# An antibody against an anti-sigma factor antagonist

Our antibody covers a largely helical surface on a bacterial anti-sigma factor antagonist. Leucines, isoleucines and phenylalanines make much of it greasy, with small serines and a glycine among them and a few charged residues to one side. We take the variants of this antibody one step at a time, comparing each with the template, the best design so far. Structures and outcomes alike are computed rather than measured, and each change in binding reflects how a structure prediction model scores the interface.

Here is the target: MSVKANVRNDEETIEIEVSGRFDFNVHREFREAYENIDQKIEHPKYIINLGGTDYMDSSALGMLLLLREYAGGNGANIAITKCREEIKEILNISNFHLLFNVESVTH

Here is the starting antibody Fv: VH: EVQLVQSGAEVKKPGSSVKVSCKASGGSSIGYGISWVRQAPGQGLEWMGVIVPEVDKTNYAQKFQGRVTITADESTSTAYMELSSLRSEDTAVYYCAREDLVLFVLDSWGQGTLVTVSS VL: NFMLTQPHSVSESPGKTVTISCTRSSGPIRYSPVQWYQQRPGSAPTTVIYEHTERFSGVPDRFSGSIDSSSNSASLTISGLKTEDEADYYCQSAELVQFYWVFGGGTKLTVL

The predicted pose of the binder on its target:
């Protein structure tokens, strides 16, 4: 299972964990993770935990953009957390820090 | 596999509008958009805009902003492109194409619709 | 707002190799996937390459794509040229966060 989703204890935050490769092969699994989670939260915060992610490509960027549109576009509240430096660099170079709250790994 | 079938050729007068349809059959619509691309005689491909029906998102090339409207009817799997205030330089073949929003590729193209604007 | 610049035309003999370049004017090319499309006269375009280097279904392995981050460019390479490869070729890329797509000006390939 490369993608895991759960509602955090605050009942307002959905955390999606991606382990291993974040590429096109997890597209359906990632989509289902945010569409199928049982929730009564009207405007959830999303946390995309990339702490276990060791590879990311442009397909992952596309999946993140589709999540953002699903979550309300400009009104979406999405953090991307625990990024390794190389993954954070991909997000910054692609200007994703303008649309997502990109948090790095704390040393 | 998806197939895109467009409406037939049109002859229009300057100042009028044209609405071209694009019906998708087969394949899934989840994760896909419909882009419109035109090609004037002897010219290159020119992206006009995209609609993502699943989230009702549209975006247009700046050149066409204010004159183009792209819509979709999910119940009929049909996208529409309407171009208003037509001029002779709008004479072109208009293509719809399915946009894979994860791979960022136009992976299926309609057959094209010739729109001729003449007085 | 960026542009993709391609040579207007290229030509080469059957059996030889040709490379068509595509240079992006601003923003790094490597994280904005580059696609290549083939268009024969009178026909709709067809997809050749996506994600910089991946061949679309049914495309022969003599077609290949690459990128060069230092020149901010992509290339389509066609080896073992055949007369049926004579067509217009377009590169395409995006500003991903804006859902904004751009085509190159196109390259006419002549096989002599």
């Amino acid at each position: 299972m490369s993608v895991k989703a759960n509602v955090r204890n605050d009942e307002e935050t959905i955390e999606i964990e991606v382990s291993g490769r974040f590429d096109f092969n997890v597209h359906r699994e990632f989509r289902e993770a945010y569409e199928n989670i049982d929730q009564k939260i009207e405007h959830p915060k999303y946390i995309i935990n990339l702490g276990g992610t060791d590879y990311m490509d442009s397909s992952a960027l596309g999946m993140l953009l589709l999540l953002r549109e699903y979550a309300g576009g400009n009104g979406a509240n999405i953090a991307i957390t625990k990024c390794r430096e190389e993954i954070k660099e991909i997000l910054n170079i692609s200007n994703f820090h303008l649309l997502f709250n990109v948090e790095s790994v704390t040393h | 596999e998806v197939q895109l079938v467009q409406s037939g050729a049109e002859v229009k007068k300057p100042g009028s509008s044209v609405k071209v349809s694009c019906k998708a059959s087969g394949g899934s619509s989840i994760g896909y958009g419909i882009s419109w691309v035109r090609q004037a005689p002897g010219q290159g491909l020119e992206w006009m805009g995209v609609i993502v029906p699943e989230v009702d998102k549209t975006n247009y090339a700046q050149k066409f902003q204010g004159r183009v409207t792209i819509t979709a009817d999910e119940s009929t799997s049909t996208a529409y492109m309407e171009l208003s205030s037509l001029r002779s330089e709008d004479t072109a073949v208009y293509y719809c194409a399915r946009e894979d929003l994860v791979l960022f590729v136009l992976d299926s193209w309609g057959q094209g619709t010739l729109v001729t604007v003449s007085s | 707002n960026f542009m993709l610049t391609q040579p207007h035309s290229v030509s080469e003999s059957p059996g030889k190799t040709v490379t068509i370049s595509c240079t992006r004017s601003s923003g790094p090319i490597r994280y904005s996937p580059v696609q290549w499309y083939q268009q024969r006269p009178g026909s709709a375009p067809t997809t050749v390459i996506y994600e910089h280097t991946e061949r679309f279904s049914g495309v022969p392995d003599r077609f290949s794509g690459s990128i060069d981050s230092s020149s901010n460019s992509a290339s389509l390479t066609i080896s073992g040229l055949k007369t049926e490869d004579e067509a217009d070729y377009y590169c395409q890329s995006a500003e991903l966060v804006q859902f904004y797509w751009v085509f190159g000006g196109g390259t006419k390939l002549t096989v002599l």

HC and LC mark the antibody's heavy and light chains, and residues without a chain label belong to the target. Numbering runs sequentially along each chain, without an antibody numbering scheme.

## CDR-H2 and target E69

We begin with HC K57→R, where the lysine lies against target E69. Computed binding is essentially unchanged, so the starting design remains the template. The arginine forms a salt bridge with E69, but it also approaches the positive R68, and LC E51 loses its hydrogen bond to S59. These effects may cancel.

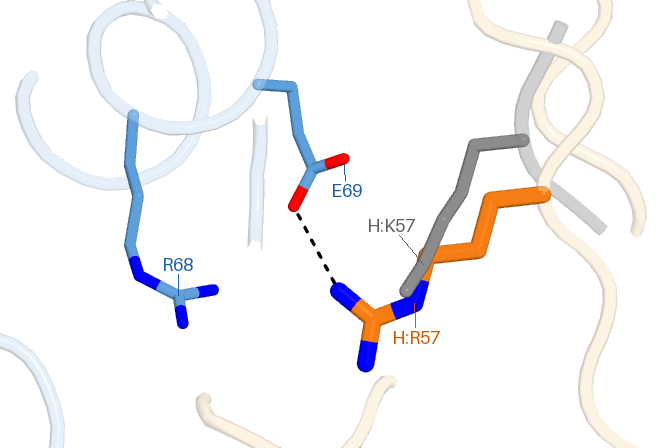
HC K57→R beside target R68 and E69, with the old side chain gray, the new one orange and the target residues blue. Throughout, dashed lines are the polar contacts of just the one model drawn; a bond that most other predictions lack is treated as absent in the text.

HC K57→D gives that same lysine's place against E69 to an acid. Computed binding goes up, and this variant becomes the template. The aspartate still touches E69 despite their like charges, so the local contacts do not explain the gain. Elsewhere, HC F104 picks up L65, which may contribute, while HC I30 slips from R31 and LC E51 loses its bond to S59.

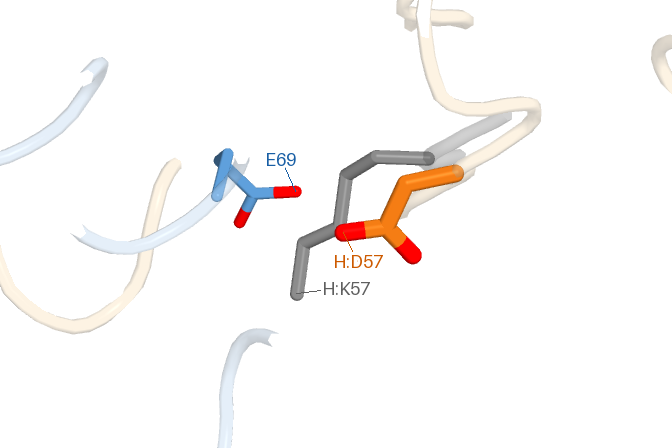
HC K57→D next to target E69.

Two residues away, HC V55→F replaces a valine that also rests on E69. The mutation is predicted to stabilize the complex, and we carry it forward. Phenylalanine keeps E69 and reaches Y70 as well, so the larger ring probably buries surface that valine cannot reach.

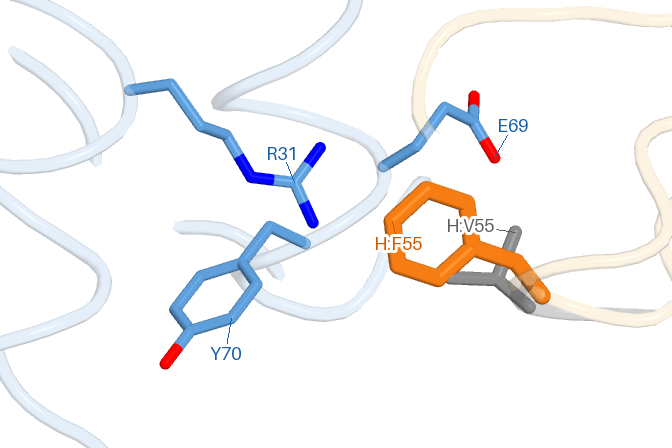
HC V55→F with target R31, E69 and Y70.

## Around target S58 and Y70

In CDR-L1, LC P33→A changes a proline that sits against S58. The variant is inferior by the score, and the proline stays. Alanine only grazes S58. LC L96 gains F96 and LC F99 gains L65, but apparently these do not make up for the loss.

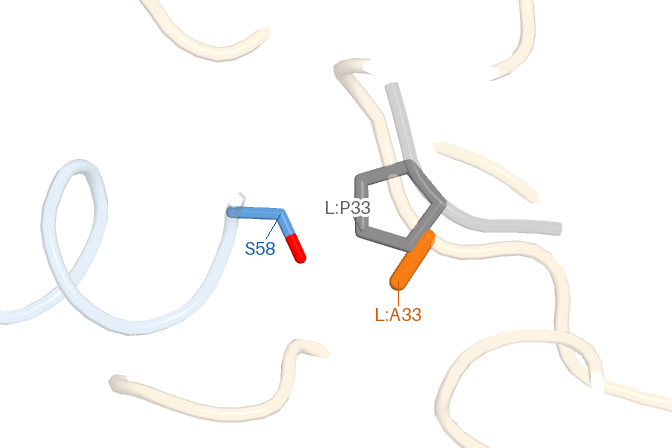
LC P33→A beside target S58.

Back in CDR-H2, HC F55→H swaps the ring lying on E69 and Y70 for a smaller, more polar one. Computed binding goes down sharply. Histidine hydrogen-bonds to the E69 backbone and touches G72, and HC I30 regains R31, but the Y70 contact is gone. Taken with valine, this suggests that the site favors a large nonpolar side chain.

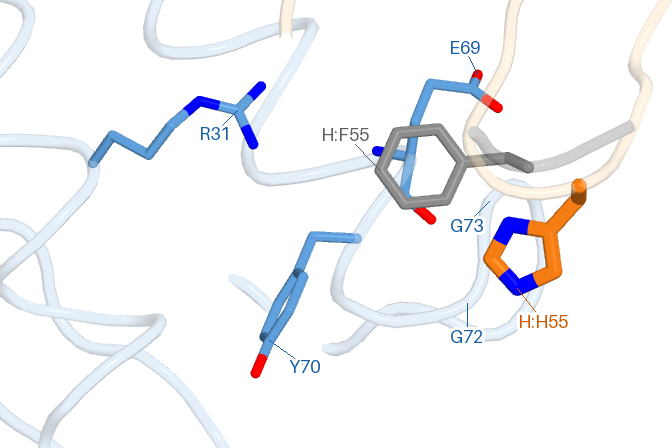
HC F55→H among target R31, E69, Y70, G72 and G73.

LC P33→S returns to the proline on S58, this time with a hydroxyl group. This mutation is expected to hurt. Like alanine, serine hardly reaches S58, even as LC F99 gains L65. Proline probably supplies both a close fit and a backbone restraint that neither replacement offers.

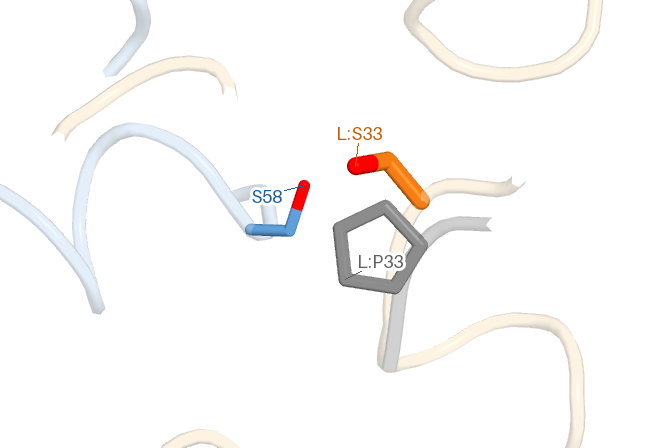
LC P33→S next to target S58.

## Around target G62 and R31

HC F104→I takes us to CDR-H3, where the phenylalanine lies across S58, G62 and L65. The change is predicted to destabilize the complex. Isoleucine makes no lasting contact with the target. Glycine has no side chain, so G62 plausibly leaves a shallow hollow in the helix that suits a flat ring better than a short, branched group.

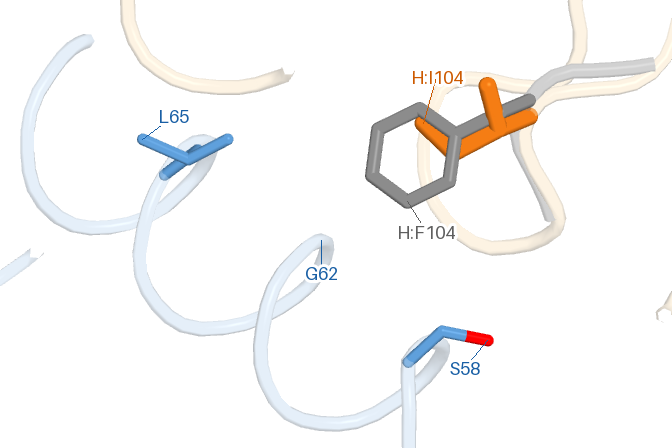
HC F104→I with target S58, G62 and L65.

HC E54→D shortens a CDR-H2 glutamate that forms a salt bridge with R31 and sits near the negative E35. By the score, the variant is far inferior. Aspartate holds no consistent target contact, although LC F99 gains L65. The charge is the same, so the likely issue is reach: with one methylene fewer, the acid seems to fall short of R31.

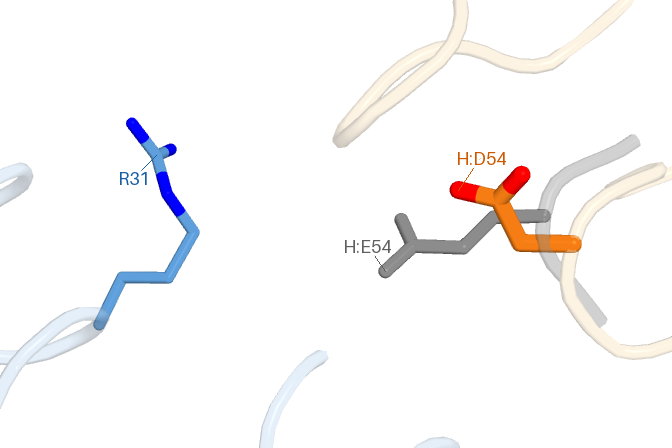
HC E54→D beside target R31.

In CDR-H1, HC I30→V trims an isoleucine that only brushes R31 in this template. Computed binding holds about level, and we keep the isoleucine. Valine brushes R31 just as lightly, so there is probably little at stake in this contact.

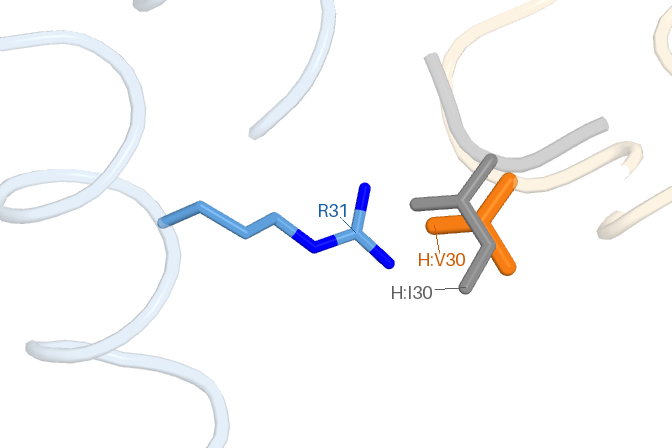
HC I30→V near target R31.

With HC F104→L, leucine replaces the ring spanning S58, G62 and L65. Computed binding goes down steeply. Leucine merely skims S58, S59 and G62, and L65 drops out. As with isoleucine, being hydrophobic appears insufficient without the shape to cover this patch.

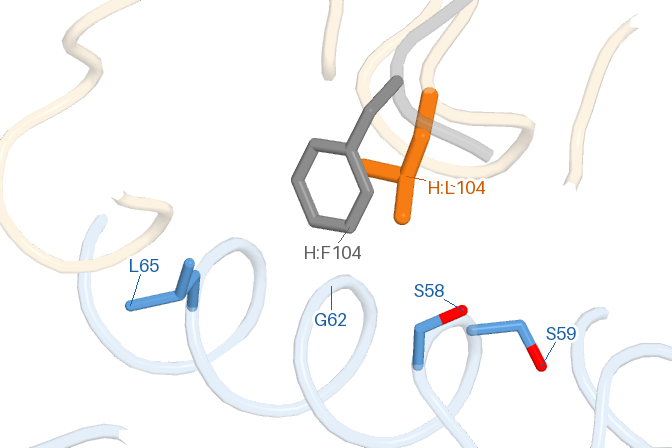
HC F104→L with target S58, S59, G62 and L65.

## CDR-L1 and the CDR3 loops

LC Y31→D puts an acid in place of a tyrosine that leans on I90 and I93. The score shows little difference, and the template stands. However, the antibody is modelled in a different pose, with the aspartate faintly touching R21 and F24. Because the whole arrangement shifts, we cannot conclude that the tyrosine is dispensable in the original pose.

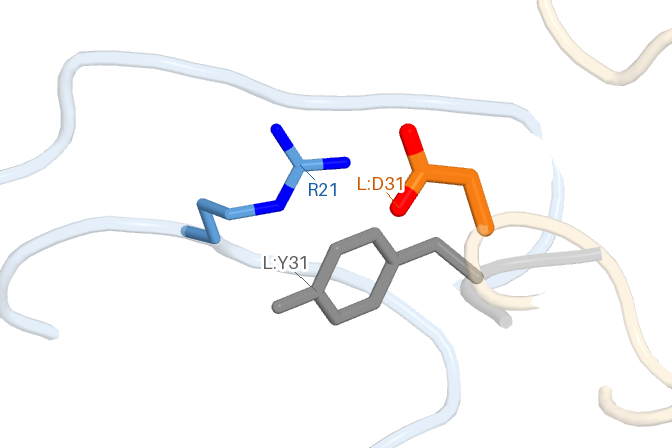
LC Y31→D near target R21, with the old binder laid onto the new pose.

HC F104→P exchanges the ring on S58, G62 and L65 for one that closes onto the backbone. This is predicted to destabilize the complex severely. The pose changes, and proline makes only glancing contact with S59. The lost aromatic surface is a likely cause, perhaps compounded by a reshaped loop.

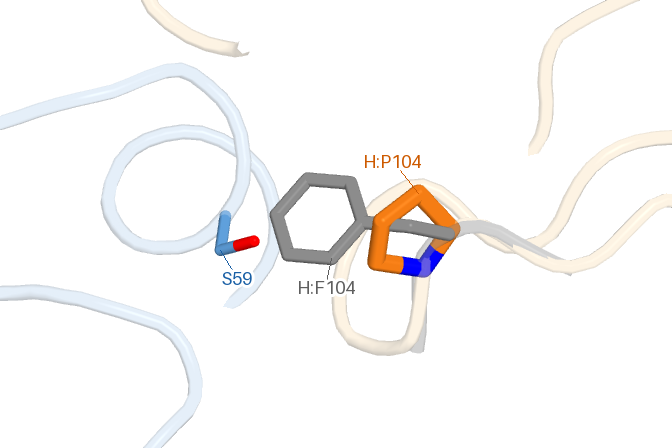
HC F104→P near target S59, with the old binder superimposed on the new pose.

In CDR-L3, LC L96→W enlarges a leucine that nestles against L61. The result is inferior by the score. Tryptophan keeps L61 and adds S58 and F96, while LC F99 gains L65, so the contacts alone do not account for the drop. The bulky ring may be awkward to accommodate.

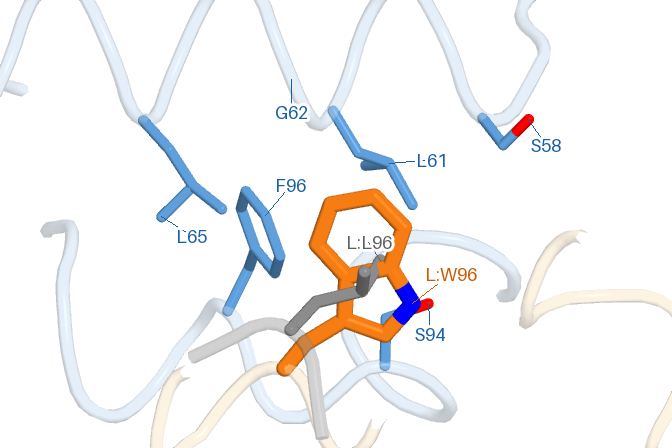
LC L96→W among target S58, L61, G62, L65, S94 and F96.

HC L101→P alters a CDR-H3 leucine resting on L66. The mutation is expected to hurt, so the leucine stays. Proline still touches L66, but LC F99 loses E69 and LC E51 gains a hydrogen bond to S58. These shifts suggest that proline disturbs how the neighboring loops sit.

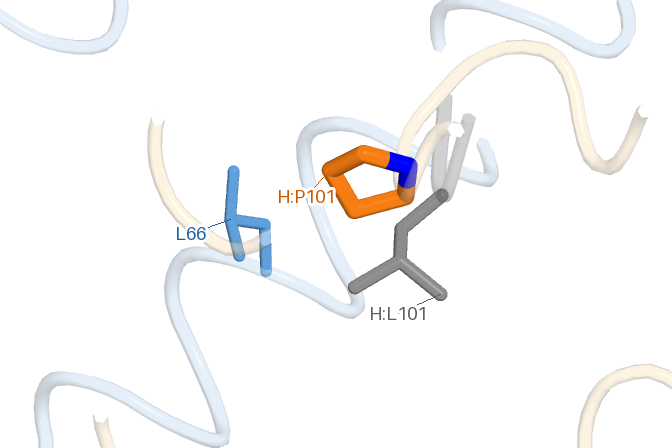
HC L101→P beside target L66.

## The heavy chain along the helix from S58 to E69

HC D57→R reverses the charge of the aspartate lying close to the negative E69. Computed binding goes up, and this variant becomes the template. Arginine forms a salt bridge with E69, this time without approaching R68. Recall that arginine merely matches lysine, and aspartate beats lysine, when HC 55 is valine. Charge alone therefore cannot explain the ranking; the neighboring HC F55 may change how the arginine is presented.

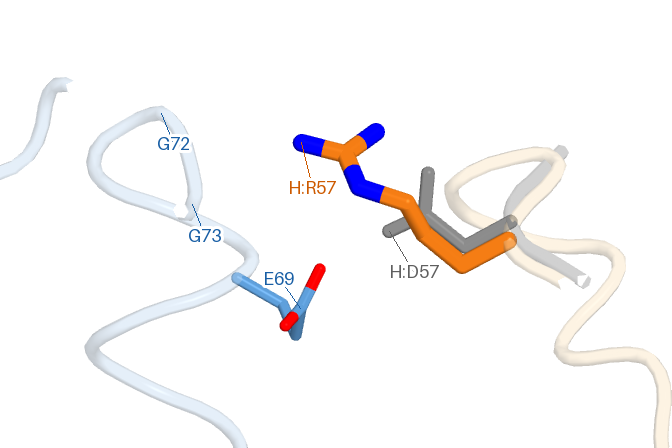
HC D57→R with target E69, G72 and G73.

On this template, HC F104→Q places a polar amide where the ring covers G62 and L65. The change is predicted to destabilize the complex, and phenylalanine stays. Glutamine hydrogen-bonds to the S58 backbone but gives up the packing. As with the other replacements here, the probable cost is losing a broad face against the helix.

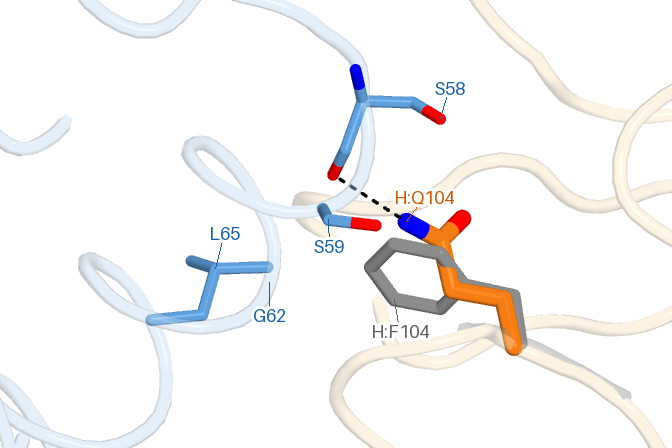
HC F104→Q with target S58, S59, G62 and L65.

## The whole interface

The best design overall carries HC V55→F/K57→R, with the light chain unchanged. It is far superior to the start by the score, though its interface is predicted with only moderate confidence.

Here is its sequence: VH: EVQLVQSGAEVKKPGSSVKVSCKASGGSSIGYGISWVRQAPGQGLEWMGVIVPEFDRTNYAQKFQGRVTITADESTSTAYMELSSLRSEDTAVYYCAREDLVLFVLDSWGQGTLVTVSS VL: NFMLTQPHSVSESPGKTVTISCTRSSGPIRYSPVQWYQQRPGSAPTTVIYEHTERFSGVPDRFSGSIDSSSNSASLTISGLKTEDEADYYCQSAELVQFYWVFGGGTKLTVL

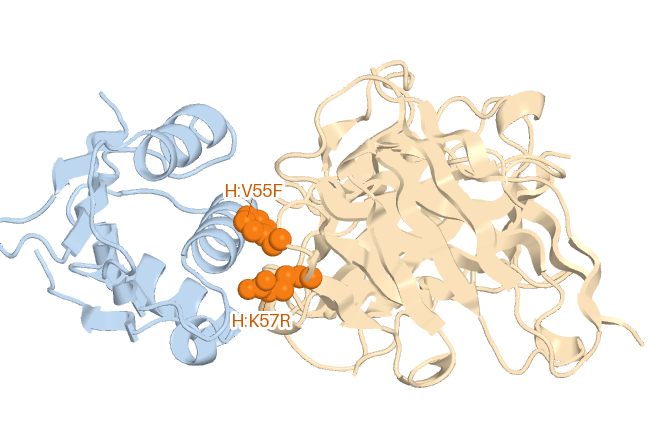
The final complex, with the target pale blue, the binder pale orange and the side chains of HC V55→F/K57→R as orange spheres.

So what does this target want? On its charged side, the predictions favor a glutamate at HC 54 long enough to reach R31, a nonpolar aromatic ring at HC 55 against E69 and Y70, and, with that ring present, an arginine at HC 57 paired with E69. Over G62 and L65, they prefer phenylalanine at HC 104 to every alternative tried.

Around these anchors, they favor proline at LC 33 against S58, and leucines at LC 96 and HC 101 against L61 and L66 respectively. The modelled interface also places HC V102 and HC L103 on F24, LC P28 and LC Y31 on I93, LC V97 on F96 and L99, and LC F99 on L65, although these steps do not establish the best side chains there.

The predictions argue against shortening the HC 54 acid, trading ring packing for a hydrogen bond, putting proline at HC 101 or HC 104, and enlarging LC 96 to tryptophan. On this surface, they appear to reward reach and shape more than the simple addition of contacts.